Engineer: The target is acyl carrier protein: MTEQQILDKVQSIVSEQLGVERSQISPNASFTHDLGADSLDNVELVMAMEEEFDLEIPDSAAEQITTIQQAVDYILQHKKSLSQNNLSQNN

The starting minibinder is: SAALRLLRATVERALRGHPVMDGLLRYLDEHEGDIRYIERETRGASPREVRHRFMKFVLDGALAVSGEPFSFTALRRFFRAYRELAQ

In silico complex, binder last:
Amino acid sequence: MTEQQILDKVQSIVSEQLGVERSQISPNASFTHDLGADSLDNVELVMAMEEEFDLEIPDSAAEQITTIQQAVDYILQHKKSLSQNNLSQNN
Amino acid sequence: SAALRLLRATVERALRGHPVMDGLLRYLDEHEGDIRYIERETRGASPREVRHRFMKFVLDGALAVSGEPFSFTALRRFFRAYRELAQ
């Protein structure tokens, strides 16, 4: 997946969960300060991202994800890491 | 009520072995009127809105019982348990 594809999916999850328009969801937006998420919303968002991208987000990492771009970066890093396992066969 | 039974089961699953569990179960039992009010208020709402409203009620109850907010880990366990039980 590309960064843009991940961003598109994250923005869709956030739009549906928080009831905000996608046009209002910039990459730099803070879930709590800019988009109105409370602590319950943050938990739901993390769980929705785990489900959408078929990955596990440890609680410590989830607590550090506070903006749209941080979520995208985490997902990009961990999806890329799975792909690179196949390339390590060169010895 | 169905909502009370669902919330009690959620607490039991998510907080098994936790010191606040028994107090929170009593809180739910003592506040069934509020739970029924939430059920009426959320009639026709999306499953996400219903879940959020009930989880906020439970979180407020846990704070009232223990004086401390739940950790992020505890909240994730609550949401997982509720989602599985609510279908």

Analyst: All structures and binding effects discussed here are computed predictions, not measurements.

Engineer: The first trial changes binder Arg51 to Gln and Phe78 to Ala. What happens?

Analyst: Arg51 starts in a salt bridge with target Glu44, while Phe78 has no lasting target contact. Predicted binding is stronger, making this the running best. Neither new residue holds a contact, but binder Leu75 gains target Ser39 and binder Arg83 gains target Met47, so the benefit may be indirect.

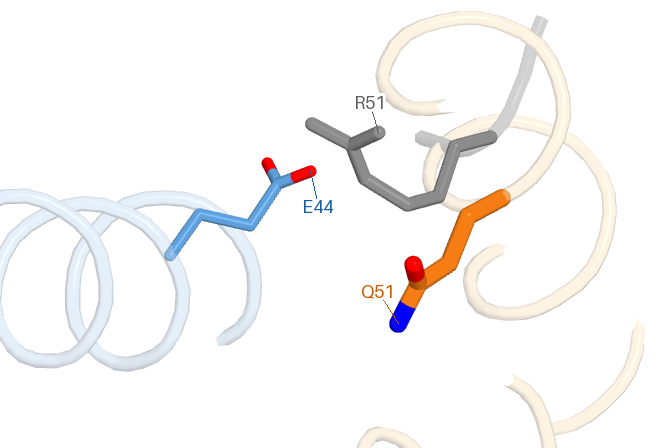
Binder Arg51 to Gln near target Glu44, with the old side chain gray, the new one orange and target residues blue. Throughout, dashed lines are the polar contacts of just the one model drawn; the description keeps to bonds found in a majority of the models.

Engineer: Building on that, what about binder Phe72 to His and Thr73 to Tyr?

Analyst: Both sit in helix 4, where Phe72 lies against target Val43, Val46, Asp59, Ala62 and Glu63, and Thr73 hydrogen-bonds to Asp59. Predicted affinity decreases sharply. His72 keeps only Asp59, which Tyr73 reaches through a backbone hydrogen bond. The more polar histidine ring probably suits this partly hydrophobic patch poorly.

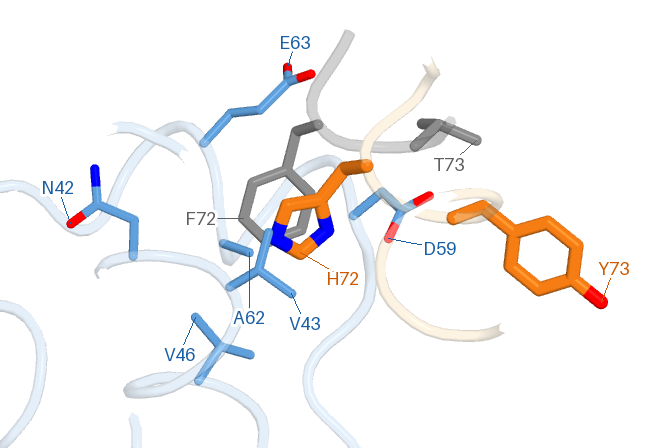
Binder Phe72 to His and Thr73 to Tyr, with target Val43, Val46 and Asp59.

Engineer: And binder Leu75 to Val with Arg76 to Thr?

Analyst: In helix 4, Leu75 touches target Ser39 and Val43. Arg76 rests on target Val43, forms salt bridges with Glu50 and Asp59, and hydrogen-bonds to the Ile57 backbone. The pair is computed to be highly unfavorable. No reliable binding arrangement emerges, though losing arginine's charge and reach is a plausible cause.

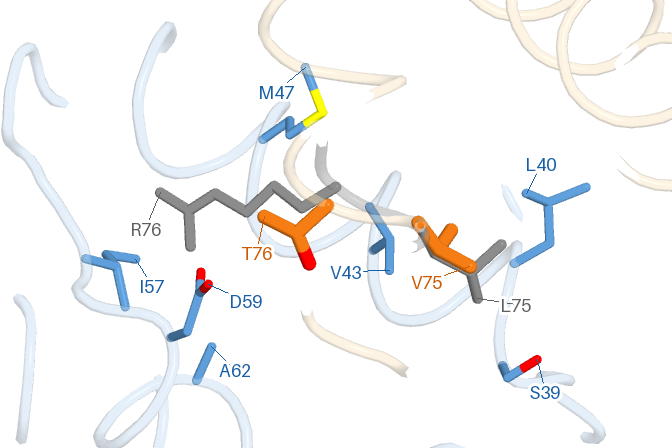
Binder Leu75 to Val and Arg76 to Thr, with target Ser39, Val43, Ile57 and Asp59.

Engineer: In binder helix 3, how do His52 to Asn and Met55 to Gln fare?

Analyst: His52 contacts target Leu40 and Glu44, hydrogen-bonding to the latter, and Met55 grazes Leu40. Predicted binding is much weaker. The binder cannot be placed confidently, so poorer cover for Leu40 from the two polar amides is only a guess.

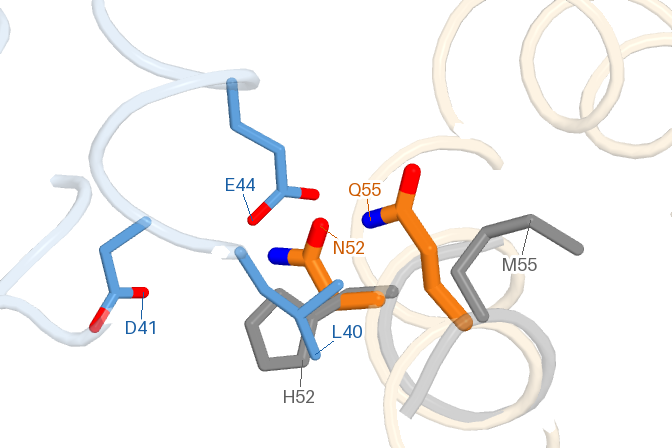
Binder His52 to Asn and Met55 to Gln, overlaid on the earlier design's pose near target Leu40 and Glu44.

Engineer: What about binder Phe72 to Val and Arg83 to Ala?

Analyst: Phe72 covers the patch around target Val43 and Val46, and Arg83 leans on target Met47. The variant scores below the running best. Val72 reaches only target Glu63 and Ala83 loses contact, suggesting both are too short.

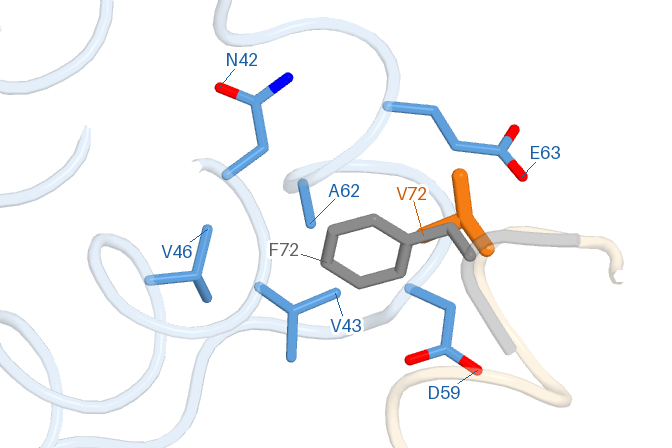
Binder Phe72 to Val, with target Val43, Val46 and Glu63.

Engineer: Suppose the binder changes are Arg48 to Val and Phe72 to Met?

Analyst: Arg48, in helix 3, currently forms a salt bridge with target Glu16, and Phe72 occupies its patch. Predicted affinity decreases. Val48 just brushes target Glu44, and Met72 retains only target Val43. A flexible hydrophobic chain may not replace a broad ring, though the lost bridge could also matter.

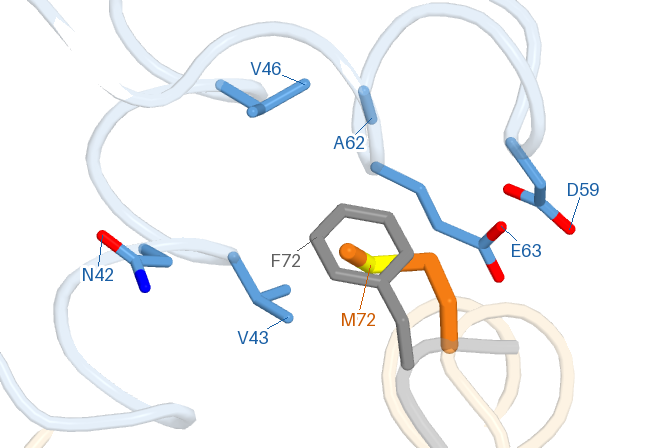
Binder Phe72 to Met, with target Val43, Val46 and Ala62.

Engineer: How about binder His52 to Pro with Thr73 to Arg?

Analyst: The old residues hydrogen-bond to target Glu44 and Asp59, respectively. This trial is computed to be unfavorable. Each replacement merely skims that partner. The missing bonds may be responsible, and proline may also distort helix 3.

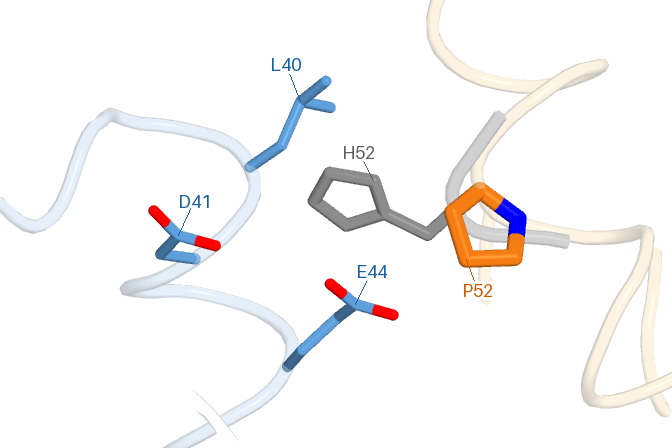
Binder His52 to Pro, with target Leu40, Asp41 and Glu44.

Engineer: What follows from binder Leu59 to Asn and Phe72 to Ser?

Analyst: Leu59, in helix 3, lightly touches target Ser39 and Leu40, while Phe72 spans its patch. Predicted binding is weaker. Asn59 makes no stable contact, Ser72 only grazes target Val43, and binder Thr73 loses its hydrogen bond. Small polar groups probably leave hydrophobic surface uncovered.

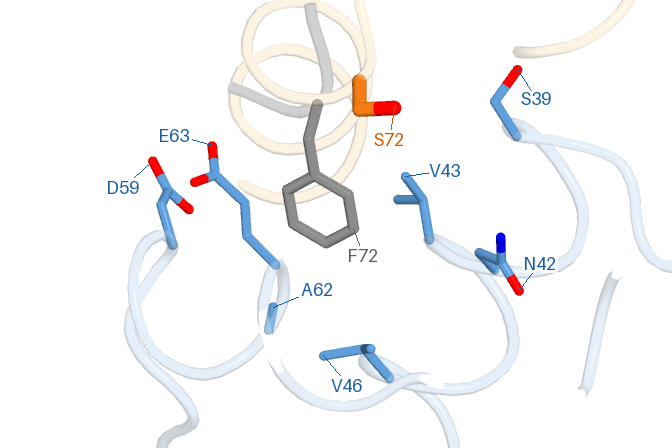
Binder Phe72 to Ser, with target Val43, Val46 and Asp59.

Engineer: And binder Arg48 to Tyr with Leu75 to His?

Analyst: Arg48 pairs with target Glu16, and Leu75 meets target Ser39 and Val43. This scores far below the running best. Tyr48 lies against target Gln17 and His75 keeps Val43, but binder Phe79 loses Val43 and binder Arg83 loses target Met47. A polar ring may unsettle the packing along helix 4.

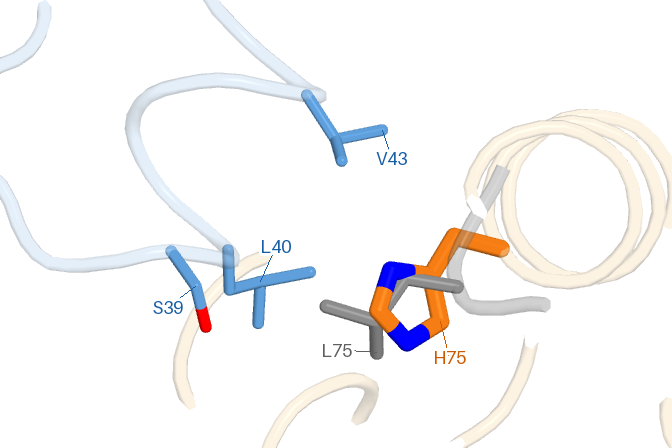
Binder Leu75 to His, with target Ser39, Leu40 and Val43.

Engineer: What do binder Phe72 to Asp and Arg76 to Pro do?

Analyst: Both old residues touch target Val43, and Arg76 bridges target Glu50 and Asp59. Predicted affinity decreases greatly, with no dependable pose. Likely liabilities are a new negative charge facing an acidic surface, lost salt bridges and proline inside a helix.

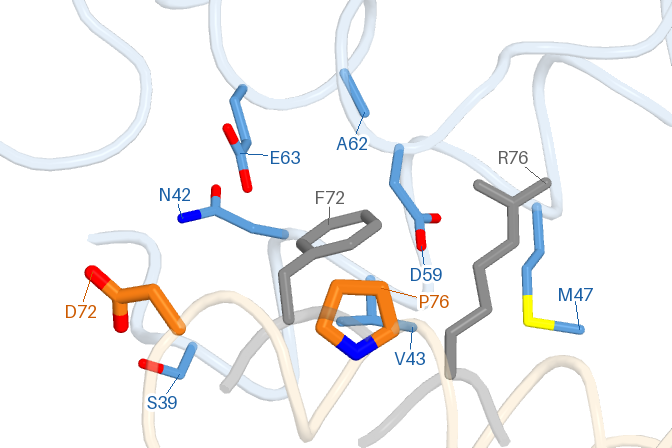
Binder Phe72 to Asp and Arg76 to Pro, with target Val43, Asp59 and Glu63.

Engineer: How do binder Phe72 to Tyr and Leu75 to Tyr compare?

Analyst: The originals share target Val43, with Phe72 also reaching target Val46 and Leu75 target Ser39. Predicted binding is far weaker. Tyr72 keeps its neighbors except Val46, and Tyr75 keeps only Val43. These modest losses hardly explain so large a drop; the added bulk and hydroxyls may fit poorly.

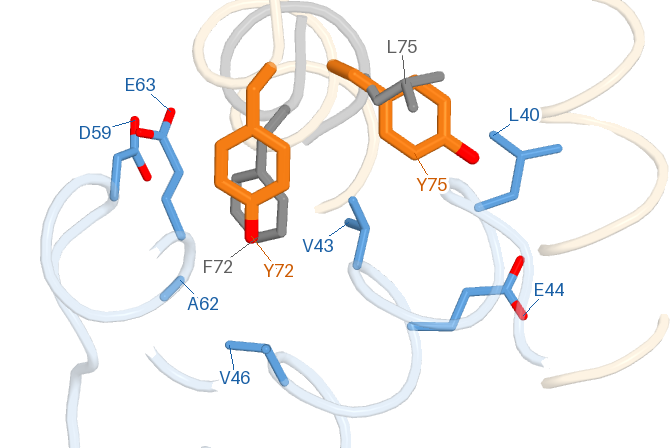
Binder Phe72 to Tyr and Leu75 to Tyr, with target Val43, Val46 and Ala62.

Engineer: What about binder Arg76 to Leu and Phe79 to Lys?

Analyst: Arg76 bridges target Glu50 and Asp59. Phe79, a helical turn away, covers target Leu40, Val43, Glu44 and Met47. The combination is computed to be strongly unfavorable. Its placement is uncertain, but leucine cannot form salt bridges, and the lysine apparently does not compensate.

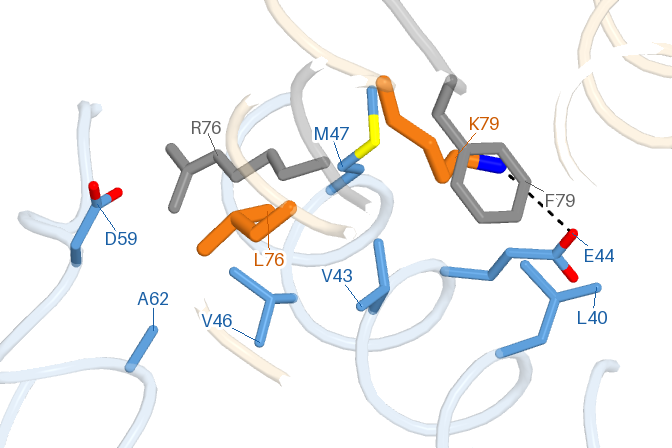
Binder Arg76 to Leu and Phe79 to Lys, with target Val43, Met47 and Asp59.

Engineer: At the same binder positions, what of Arg76 to Glu and Phe79 to Met?

Analyst: The same salt bridges and ring contacts are involved. The result scores well below the running best. Met79 keeps Phe79's partners except target Leu40. Glu76 touches target Val43 and Met47 but sits close to target Glu50, so repulsion probably replaces attraction.

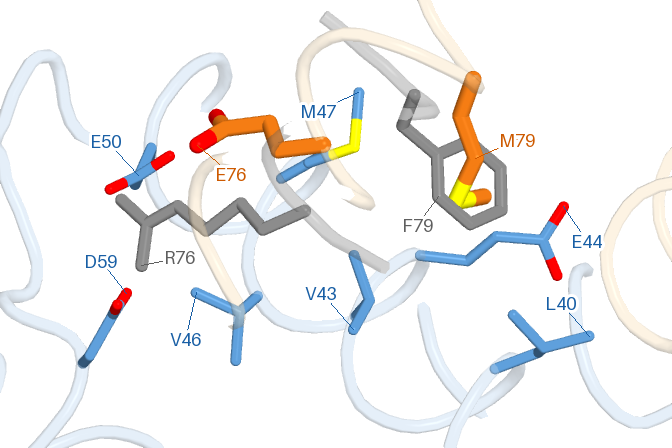
Binder Arg76 to Glu and Phe79 to Met, with target Val43, Met47 and Glu50.

Engineer: And binder Thr73 to Ala with Phe79 to Ala?

Analyst: Thr73 hydrogen-bonds to target Asp59, and Phe79 lies across target Leu40, Val43, Glu44 and Met47. Predicted affinity increases, and both changes join the running best. Ala73 grazes Asp59 and Ala79 touches only Met47. Binder Met55 now packs against Leu40 and binder Arg80 bridges to target Glu50, although binder Phe72 loses Asp59 and binder Arg83 loses Met47. Smaller side chains may let the helices settle differently, but neither change can be credited alone.

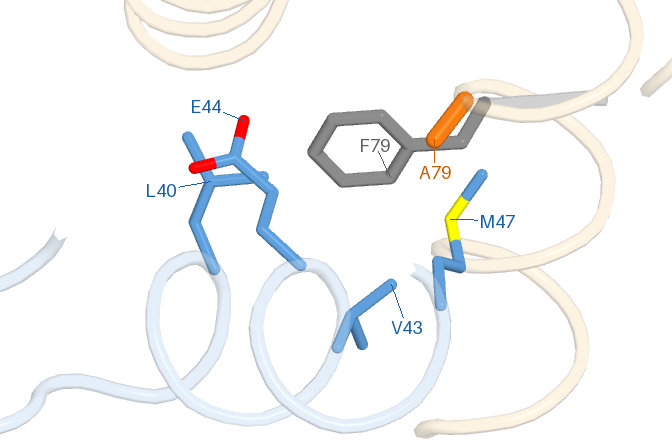
Binder Phe79 to Ala, with target Leu40, Val43, Glu44 and Met47.

Engineer: From there, what about binder Phe72 to Lys and Ala79 to Glu?

Analyst: Phe72 now contacts target Val43, Val46, Ala62 and Glu63, and Ala79 meets target Met47. Predicted binding is much weaker. Lys72 only skims Val43 and Glu63. Glu79 touches target Leu40, Glu44 and Met47, and binder Arg80 loses its salt bridge. Lost ring packing and repulsion from Glu44 could both contribute.

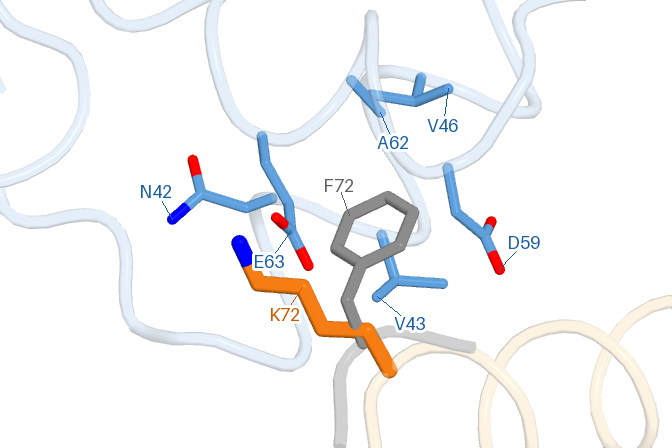
Binder Phe72 to Lys, with target Val43, Val46 and Glu63.

Engineer: How do binder Gln51 to Ala and Phe70 to Leu fare?

Analyst: Gln51, in helix 3, brushes target Glu44 and Met47, while Phe70, in a loop, has no persistent target contact. The variant scores above the running best and replaces it. Neither new residue holds a contact. Binder Arg83 regains Met47, and binder Arg48 loses a contact with target Gln17. The contacts do not clearly explain the gain.

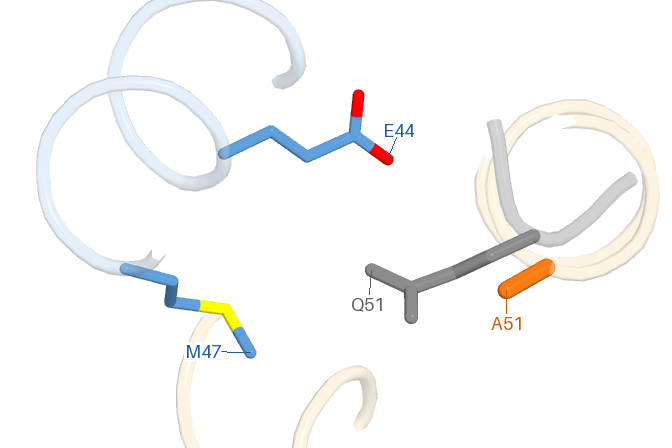
Binder Gln51 to Ala, with target Glu44 and Met47.

Engineer: And binder Ala73 to Gly with Leu75 to Arg?

Analyst: Here Ala73 rests on target Asp59, and Leu75 on target Leu40 and Val43. Predicted affinity decreases. Gly73 scarcely reaches Asp59, and Arg75 trades Leu40 for target Ser39, although binder Leu59 picks up Leu40 and binder Phe72 regains Asp59. Glycine may loosen the helix, and a charge probably suits this hydrophobic spot less well.

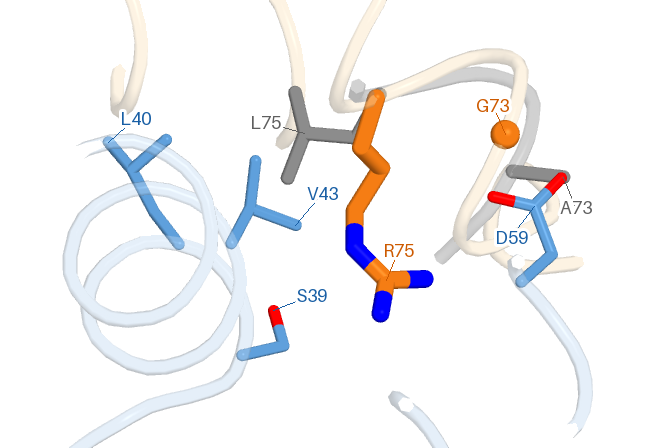
Binder Ala73 to Gly and Leu75 to Arg, with target Ser39, Leu40, Val43 and Asp59.

Engineer: Which design is best overall?

Analyst: The one carrying binder Arg51 to Ala (by way of Gln), Phe70 to Leu, Thr73 to Ala, Phe78 to Ala and Phe79 to Ala. Its predicted binding is far stronger than the starting design's, and its interface is modelled confidently.

Its sequence is: SAALRLLRATVERALRGHPVMDGLLRYLDEHEGDIRYIERETRGASPREVAHRFMKFVLDGALAVSGEPLSFAALRRAARAYRELAQ

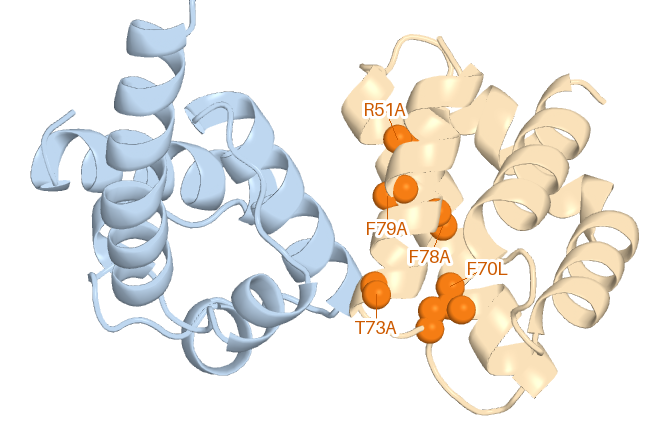
The final complex, with the target pale blue, the binder pale orange and side chains that differ from the start as orange spheres.

Engineer: What does this target want from a binder?

Analyst: The predictions favor hydrophobic packing bordered by positive charge. On binder helix 4, that means Phe72 against target Val43, Val46 and Ala62, Leu75 against target Leu40 and Val43, and Arg76 reaching target Glu50, Asp59 and the Ile57 backbone. On helix 3, binder His52 and Met55 cover target Leu40, with His52 also hydrogen-bonding to target Glu44. Further salt bridges join binder Lys56 to target Asp38, binder Arg80 to target Glu50, and binder Arg83 to target Glu44 and Glu51.

Bulk is not needed everywhere, as alanine serves at binder positions 51, 73, 78 and 79. The predictions disfavor replacing binder His52, Phe72, Leu75 or Arg76, placing acids beside target Glu44 or Glu50, and putting proline or glycine at the helical contact positions tried. Because the changes all come in pairs, each single-position preference remains an inference.